The target was a tetracyclin repressor-like C-terminal domain-containing protein from Actinomycetes.

Target sequence: MTTSHPTTSDLRAGRAELTRFVRERADLTSRELGFGWAGVAAAPSTYQQLRGAFAHSQETGDPLPVSSLFCESTTYDSPEDNIRFRYYHDVHHVRLGLSFNLDDELELAQWHLNVLALAGFGKGSLPYELLTADLVGQIFLMGVIGRFPLDQSRFVATCHEAGLVSGLLAEIRRLP

Starting binder sequence: EYRLLKNAMKLTLRELVRVVQVALKYLKNRPGEYSSLEDALEAVLEDYFNEGFDVSDDEEEDEALMSQLHKGRPPV

In silico complex, binder last:
């Protein structure tokens, strides 16, 4: 007898759907803009640096540098998919005029959730819940305690099991 | 009981971030007054819902912290 429907099985399916969405969005965005991405260790880390890199890619067709660091524990199906999301997220900082402050990061996160909902994965769907935990969770923890989750994949799973607020509080208490 | 979680769900994400930031400052700056983060959070939420006080904070500090998201490097 094989049972494949614990919460782990549900998370795997939701992750696959979210990953497909991100792949589709990154591909579409790269076609619209005329440039793709390249994972690098030292990517733009200020909004001014990102705008400069964006302008360069726009003029030359060169890929936009995005961070390839710390993608081993990821919400997506692979580290490469996490890098795809970083590209998609970074270019939309520029396209939407949203800087790296807390308010603008949260606004961009909501924009991503809205696009995901329009693609058929609205509030209450597992892909929506996973993206919320992944993106909003990181923004929240960085803004509150100046830290990433210790293990991104496990943090997202905890948020799924216990709810976003419970997962955030548990992560805050875990760290000194 | 999950009353804290239920009240937190009435907030926007921006408001929740600020409420938690204030609660952590209460714990740091008012030693012995709160036994846990949850106690401090309940106090801050009560103040916020009753008074609607300004929970805005230093945008420059926020931007410095947020730039770390784009380095992809954990702070520690």
């Amino acid at each position: 007898m094989t049972t494949s429907h614990p919460t782990t099985s549900d998370l795997r399916a939701g992750r696959a759907e979210l990953t497909r969405f991100v792949r589709e969005r990154a591909d579409l965005t790269s076609r619209e803009l005329g440039f793709g991405w390249a994972g690098v260790a030292a990517a733009p880390s200020t909004y001014q640096q990102l705008r400069g890199a964006f302008a360069h890619s726009q003029e030359t067709g060169d890929p936009l540098p995005v961070s390839s660091l710390f993608c081993e524990s990821t919400t997506y199906d692979s580290p490469e998919d996490n890098i795809r999301f970083r590209y998609y997220h970074d270019v939309h900082h520029v396209r939407l005029g949203l800087s790296f402050n807390l308010d603008d990061e949260l606004e961009l996160a909501q924009w991503h959730l809205n696009v995901l909902a329009l693609a058929g994965f609205g509030k209450g769907s597992l892909p929506y819940e996973l993206l919320t935990a992944d993106l909003v969770g990181q923004i929240f923890l960085m803004g509150v305690i100046g830290r990433f989750p210790l293990d991104q994949s496990r943090f997202v799973a905890t948020c799924h099991e216990a709810g976003l607020v419970s997962g955030l509080l548990a992560e805050i208490r875990r760290l000194p | 009981e999950y009353r804290l979680l239920k009240n937190a769900m009435k907030l926007t994400l921006r408001e929740l971030v600020r409420v938690v930031q204030v609660a952590l400052k209460y714990l740091k700056n008012r030693p012995g007054e709160y036994s846990s983060l949850e106690d401090a959070l309940e106090a801050v939420l009560e103040d916020y819902f009753n008074e609607g006080f300004d929970v805005s904070d230093d945008e420059e500090e926020d931007e410095a912290l947020m730039s770390q998201l784009h380095k992809g490097r954990p702070p520690v």

All structures and binding effects described here, however plausible, were computed rather than measured.

The first variant made R18K and H70L in the starting binder, the initial template, and was predicted to weaken binding. In helix 4, H70 had hydrogen-bonded to target D90, H93 and E105, which a leucine side chain cannot do. That loss was a plausible cause, but the variant could not be placed reliably, and R18K was not tested alone.

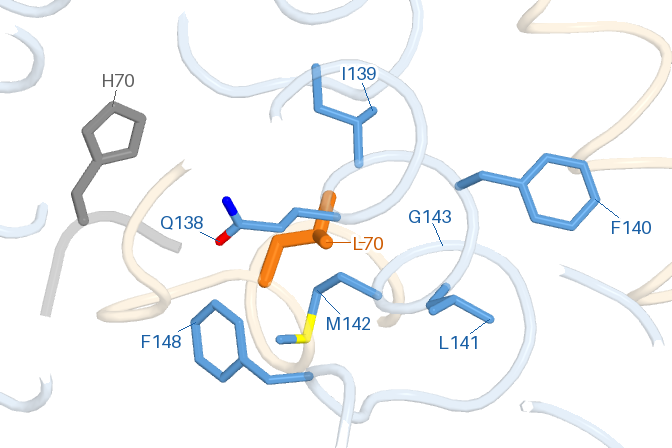
H70L overlaid on the earlier pose near target Q138, M142 and F148, with the old side chain gray, the new orange and target residues blue. In every panel, a dashed line is a polar contact in that particular model; the discussion ignores those that don't recur across predictions.

R14K with R73E came out ahead in the prediction and became the template. In helix 2, lysine kept the salt bridge to target D103 and leaned on that residue instead of L102. Loop position 73 only grazed the target with either charge, while binder S67 gained a hydrogen bond to the backbone of target S45. These small shifts did not clearly explain the gain.

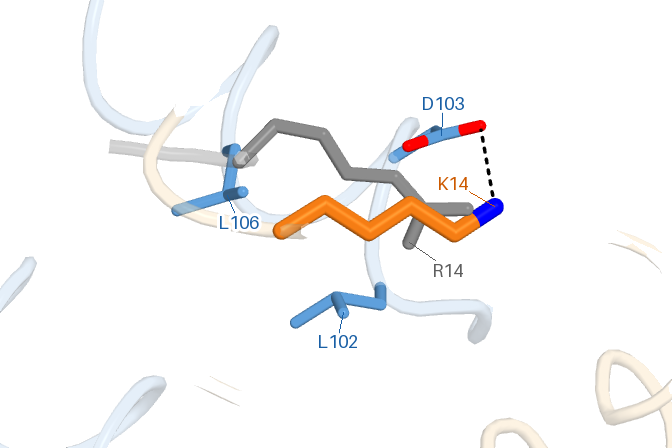
R14K beside target L102, D103 and L106.

A8L and P74G together were predicted to strengthen binding, and both were carried forward. In helix 1, leucine reached target V165, adding a hydrophobic contact that alanine had lacked. In the C-terminal loop, position 74 gave up its contact with target F70, and the backbones of G74 and P75 hydrogen-bonded to target R86, perhaps because glycine let the chain adjust.

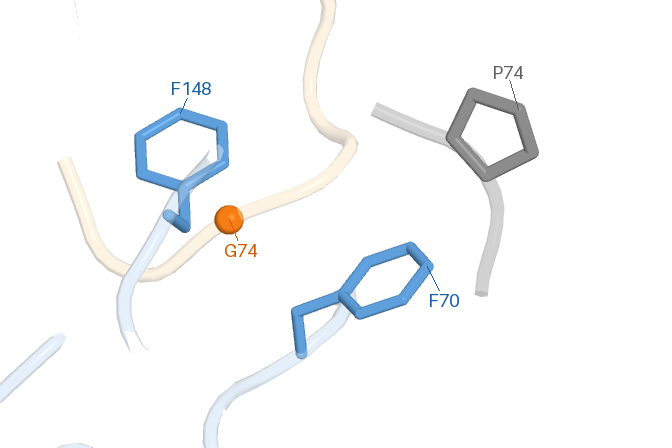
P74G near target F70 and F148, with the old binder overlaid on the new pose.

With V20I, D62Y and P75R, predicted affinity fell sharply, and the template was retained. Binder P75 had rested against target Q138, F148 and Q152, and V20 against target F140 and V144, whereas D62 was peripheral. Larger side chains may have fitted poorly, but no dependable pose emerged to test this.

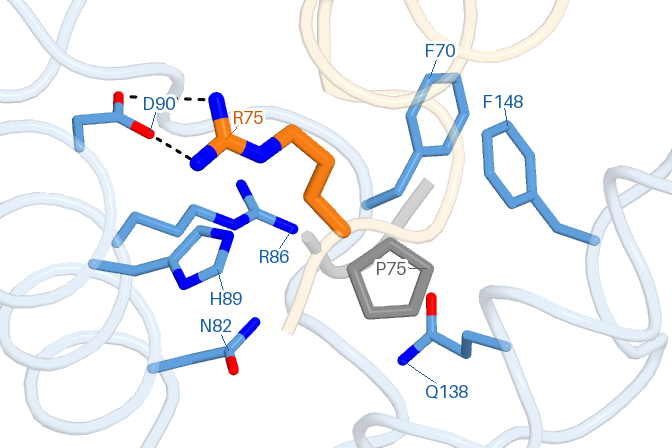
P75R among target F70, R86, Q138 and F148.

The pair L5Y and L37F came out behind in the prediction and was dropped. Tyrosine in helix 1 met target L169 instead of V165, while phenylalanine in helix 3 kept target I172 and added L169. Leaving V165 may have been costly, although the two changes could not be separated.

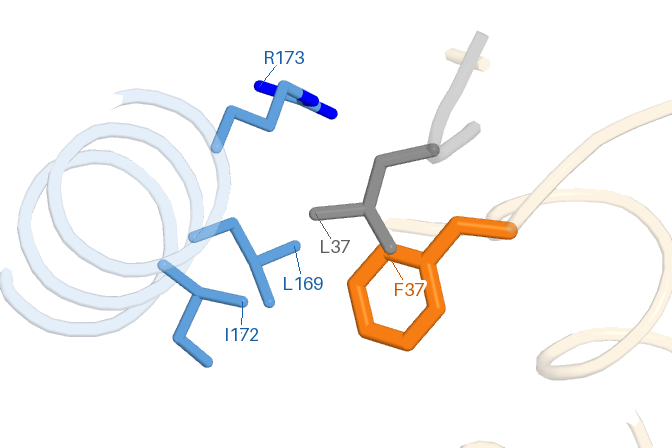
L37F beside target L169, I172 and R173.

A variant carrying L37V, L41F and V76I was far less likely to bind, by the model, and was discarded. The shorter V37 no longer reached target I172, and binder M66 lost target E105. F41 stayed on target L169, and the terminal I76 added target H89, L135 and F148, so extra contact at the tail evidently did not compensate.

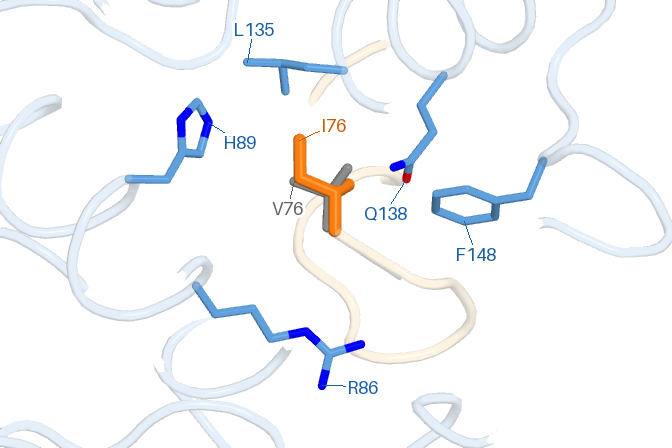
V76I among target R86, H89, L135, Q138 and F148.

K14E with P75G lowered predicted affinity and was not kept. Glutamate replaced the salt bridge to target D103 with two neighbouring negative charges. Glycine removed the proline ring that had lain against target Q138, F148 and Q152. Repulsion, lost packing or both could have been responsible.

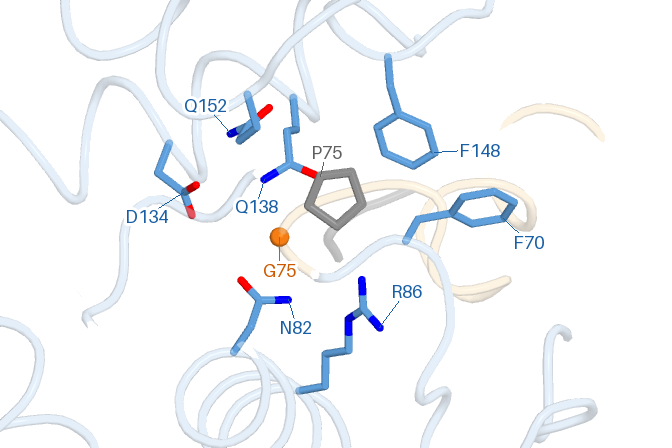
P75G near target R86, Q138, F148 and Q152.

L13F and E73R left predicted binding about the same, so the template stood. In helix 2, phenylalanine kept target V136 and exchanged L106 for T132, while R73 only brushed target F70 and F148. The salt bridge from binder K14 to target D103 also disappeared, suggesting that it was not indispensable.

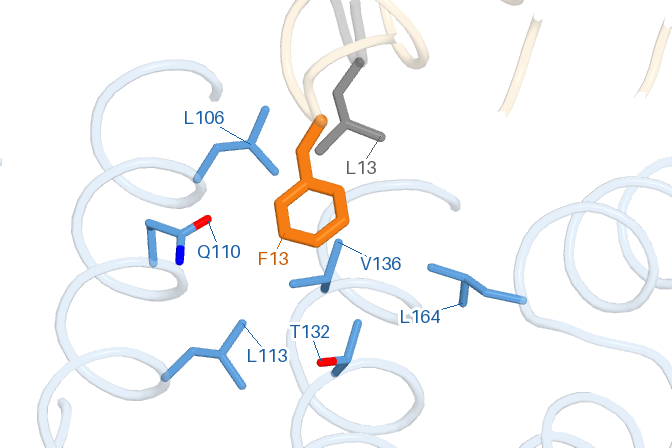
L13F among target L106, T132 and V136.

For L65N with G72H, the prediction was essentially unchanged, and neither was adopted. Asparagine in helix 4 made a new hydrogen bond to the backbone of target G143, while loop position 72 remained marginal and binder E73 lost its contact with target F70. The new bond may merely have repaid the cost of removing water from the amide.

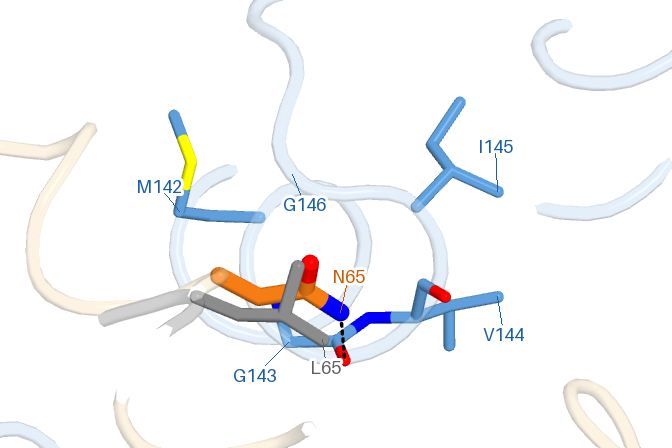
L65N beside target M142, G143 and G146.

The combination of L13I, V17I, L24F and M66F raised predicted affinity and became the template. In helix 2, I13 kept target V136 but left L106, I17 traded target V144 for I139, and F24 added target I145. In helix 4, F66 lost target E105 and gained I139 and G143. The new side chains probably fitted this largely hydrophobic surface better, though none could be credited individually.

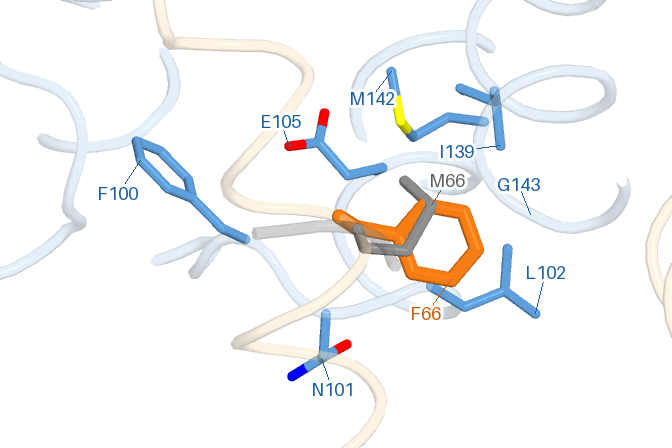
M66F among target L102, I139, M142 and G143.

E63I, G74D and P75F were predicted to weaken binding greatly and were rejected. Binder E63 in helix 4 had hydrogen-bonded to target S99 and the N101 backbone, and G74 to target R86; neither replacement held a steady contact. The binder adopted a different pose, with F75 skimming target S166 and A170 rather than occupying the proline's site at F148.

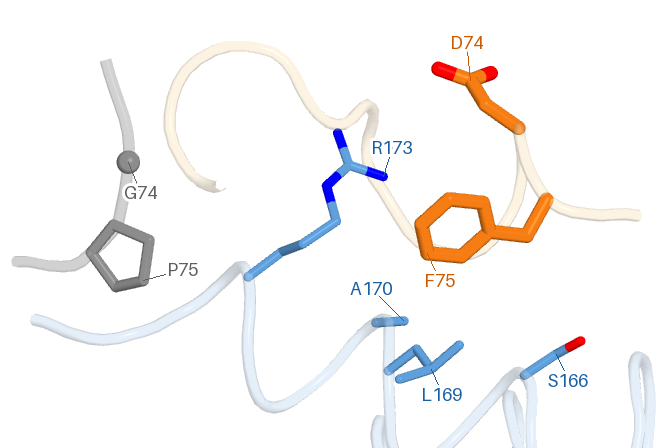
P75F and G74D with target S166, L169, A170 and R173, the old binder overlaid on the new pose.

Introducing L5N, L37G, L65Y and L69M put the variant far behind in the prediction, leaving the template in place. All four leucines had touched the target, L69 most extensively, against target E105, Q138, I139, M142 and F148. Lost hydrophobic packing and a glycine destabilizing helix 3 were possible causes, but the modelled complex was too uncertain to confirm either.

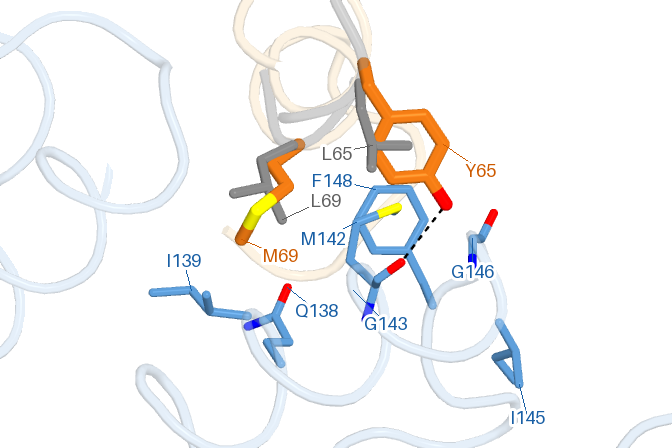
L69M and L65Y near target Q138, I139, M142, G143 and F148.

Q21F, E63D and P75Y made binding much less likely, by the model, and were set aside. Phenylalanine could not reproduce the hydrogen bond from Q21 in helix 2 to the backbone of target G143. Aspartate shortened the reach toward target S99, and tyrosine put a bulky ring in the proline's place. Without a trustworthy pose, their roles remained conjectural.

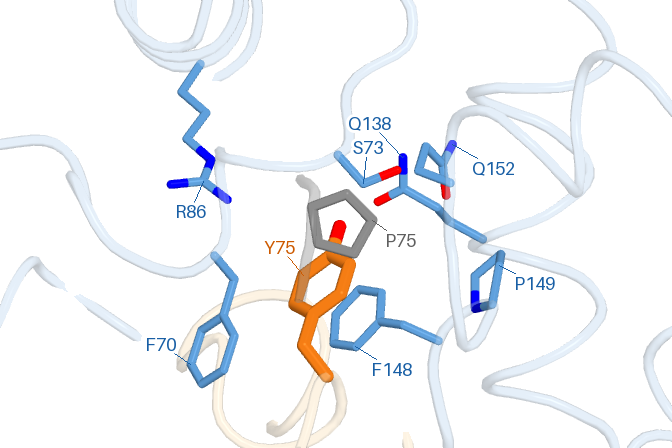
P75Y overlaid on the earlier pose near target F70, R86, Q138 and F148.

With V20S, L37F and L65I, predicted affinity rose, giving a new template. Where L37 had only grazed target I172, F37 lay against V144, L169 and I172. I65 added target M142, and S20 stayed against target F140 and V144 despite its polarity. L37F had earlier come out behind alongside L5Y, which suggested that the accompanying changes or the altered template mattered.

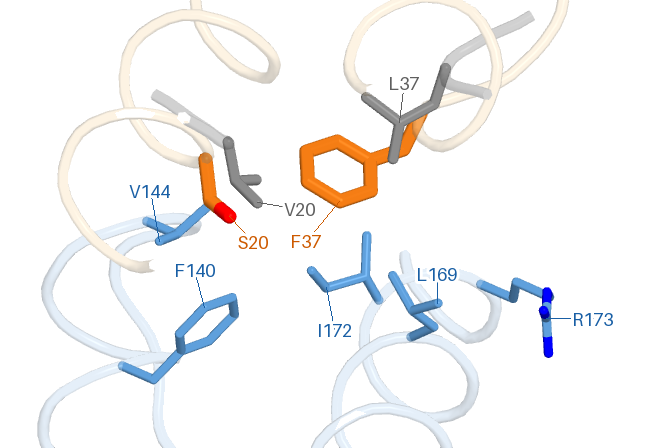
V20S and L37F beside target F140, V144, L169 and I172.

R18I, I65Y and G74T caused a large fall in predicted affinity and were not retained. Position 18 lost its contact with target L102, binder F66 lost target I139, and binder H70 lost target S45. These losses may have outweighed a new hydrogen bond from Y65 to the backbone of target M142. Threonine may also have restricted the loop, although its contacts matched glycine's.

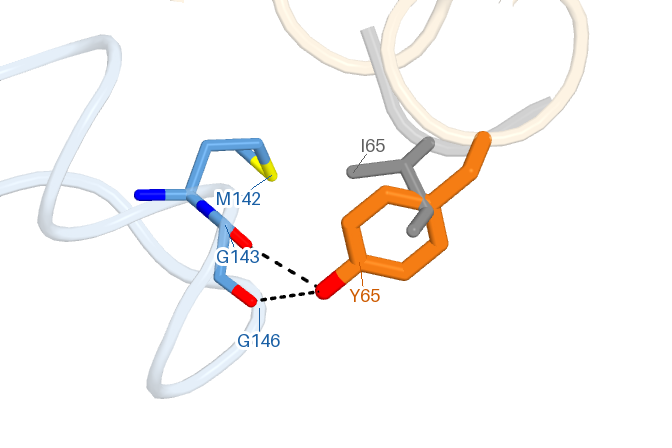
I65Y beside target M142, G143 and G146.

F24L with E73F was predicted to weaken binding, and the template was kept. Leucine preserved the contacts with target V144 and I145 but fell short of L175, while F73 made only glancing contact. A smaller hydrophobic footprint and a poorly buried aromatic ring might explain the result, despite new hydrogen bonds from binder H70 and K71.

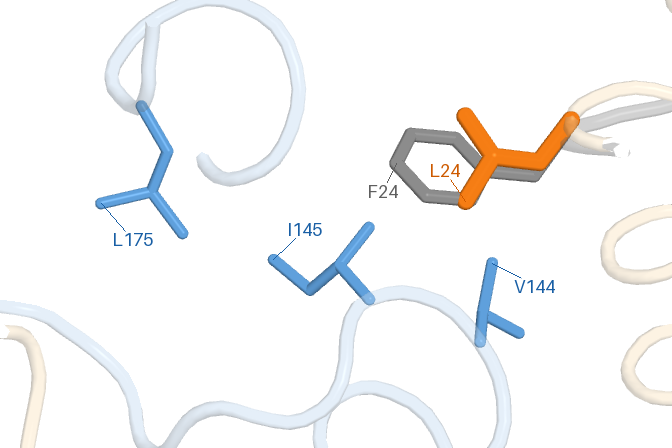
F24L beside target V144, I145 and L175.

The best design overall came out far ahead of the start in the prediction, with a confidently modelled interface. It carried A8L, L13I, R14K, V17I, V20S, L24F, L37F, L65I, M66F, R73E and P74G.

Final binder sequence: EYRLLKNLMKLTIKELIRVSQVAFKYLKNRPGEYSSFEDALEAVLEDYFNEGFDVSDDEEEDEAIFSQLHKGEGPV

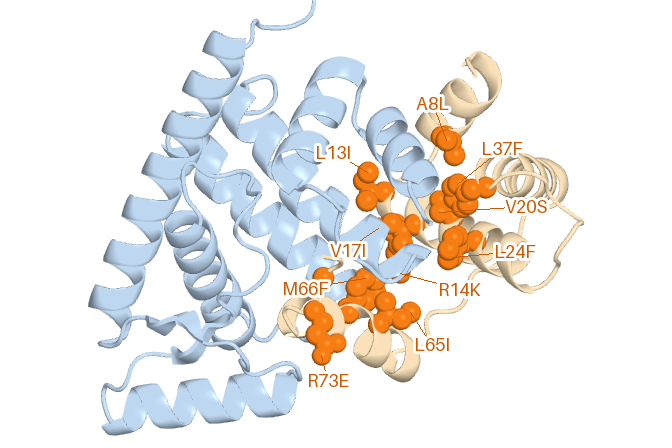
The whole final complex, with the target pale blue, the binder pale orange and side chains that differ from the start as orange spheres.

Taken together, the predictions favored broad hydrophobic coverage, although no change was tested alone. Binder I13 and I17 covered target L102, L106, V136 and F140, and leucines 5 and 8 met target V165. Phenylalanines at 24 and 37 spanned target V144, I145, L169, I172 and L175, while the small S20 sufficed against target F140. In helix 4, I65, F66 and L69 covered the surface around target I139, M142 and F148.

The favored polar residues had specific target partners: K14 with D103, Q21 with the G143 backbone, H70 with D90, and the unvaried E38 with R173. The loop did best with glycine at 74 and proline at 75, and every variant replacing either fell behind. The predictions also disfavored variants with an acid at 14, a shortened side chain at 37, tyrosine at 65, or a nonpolar residue in place of Q21 or H70.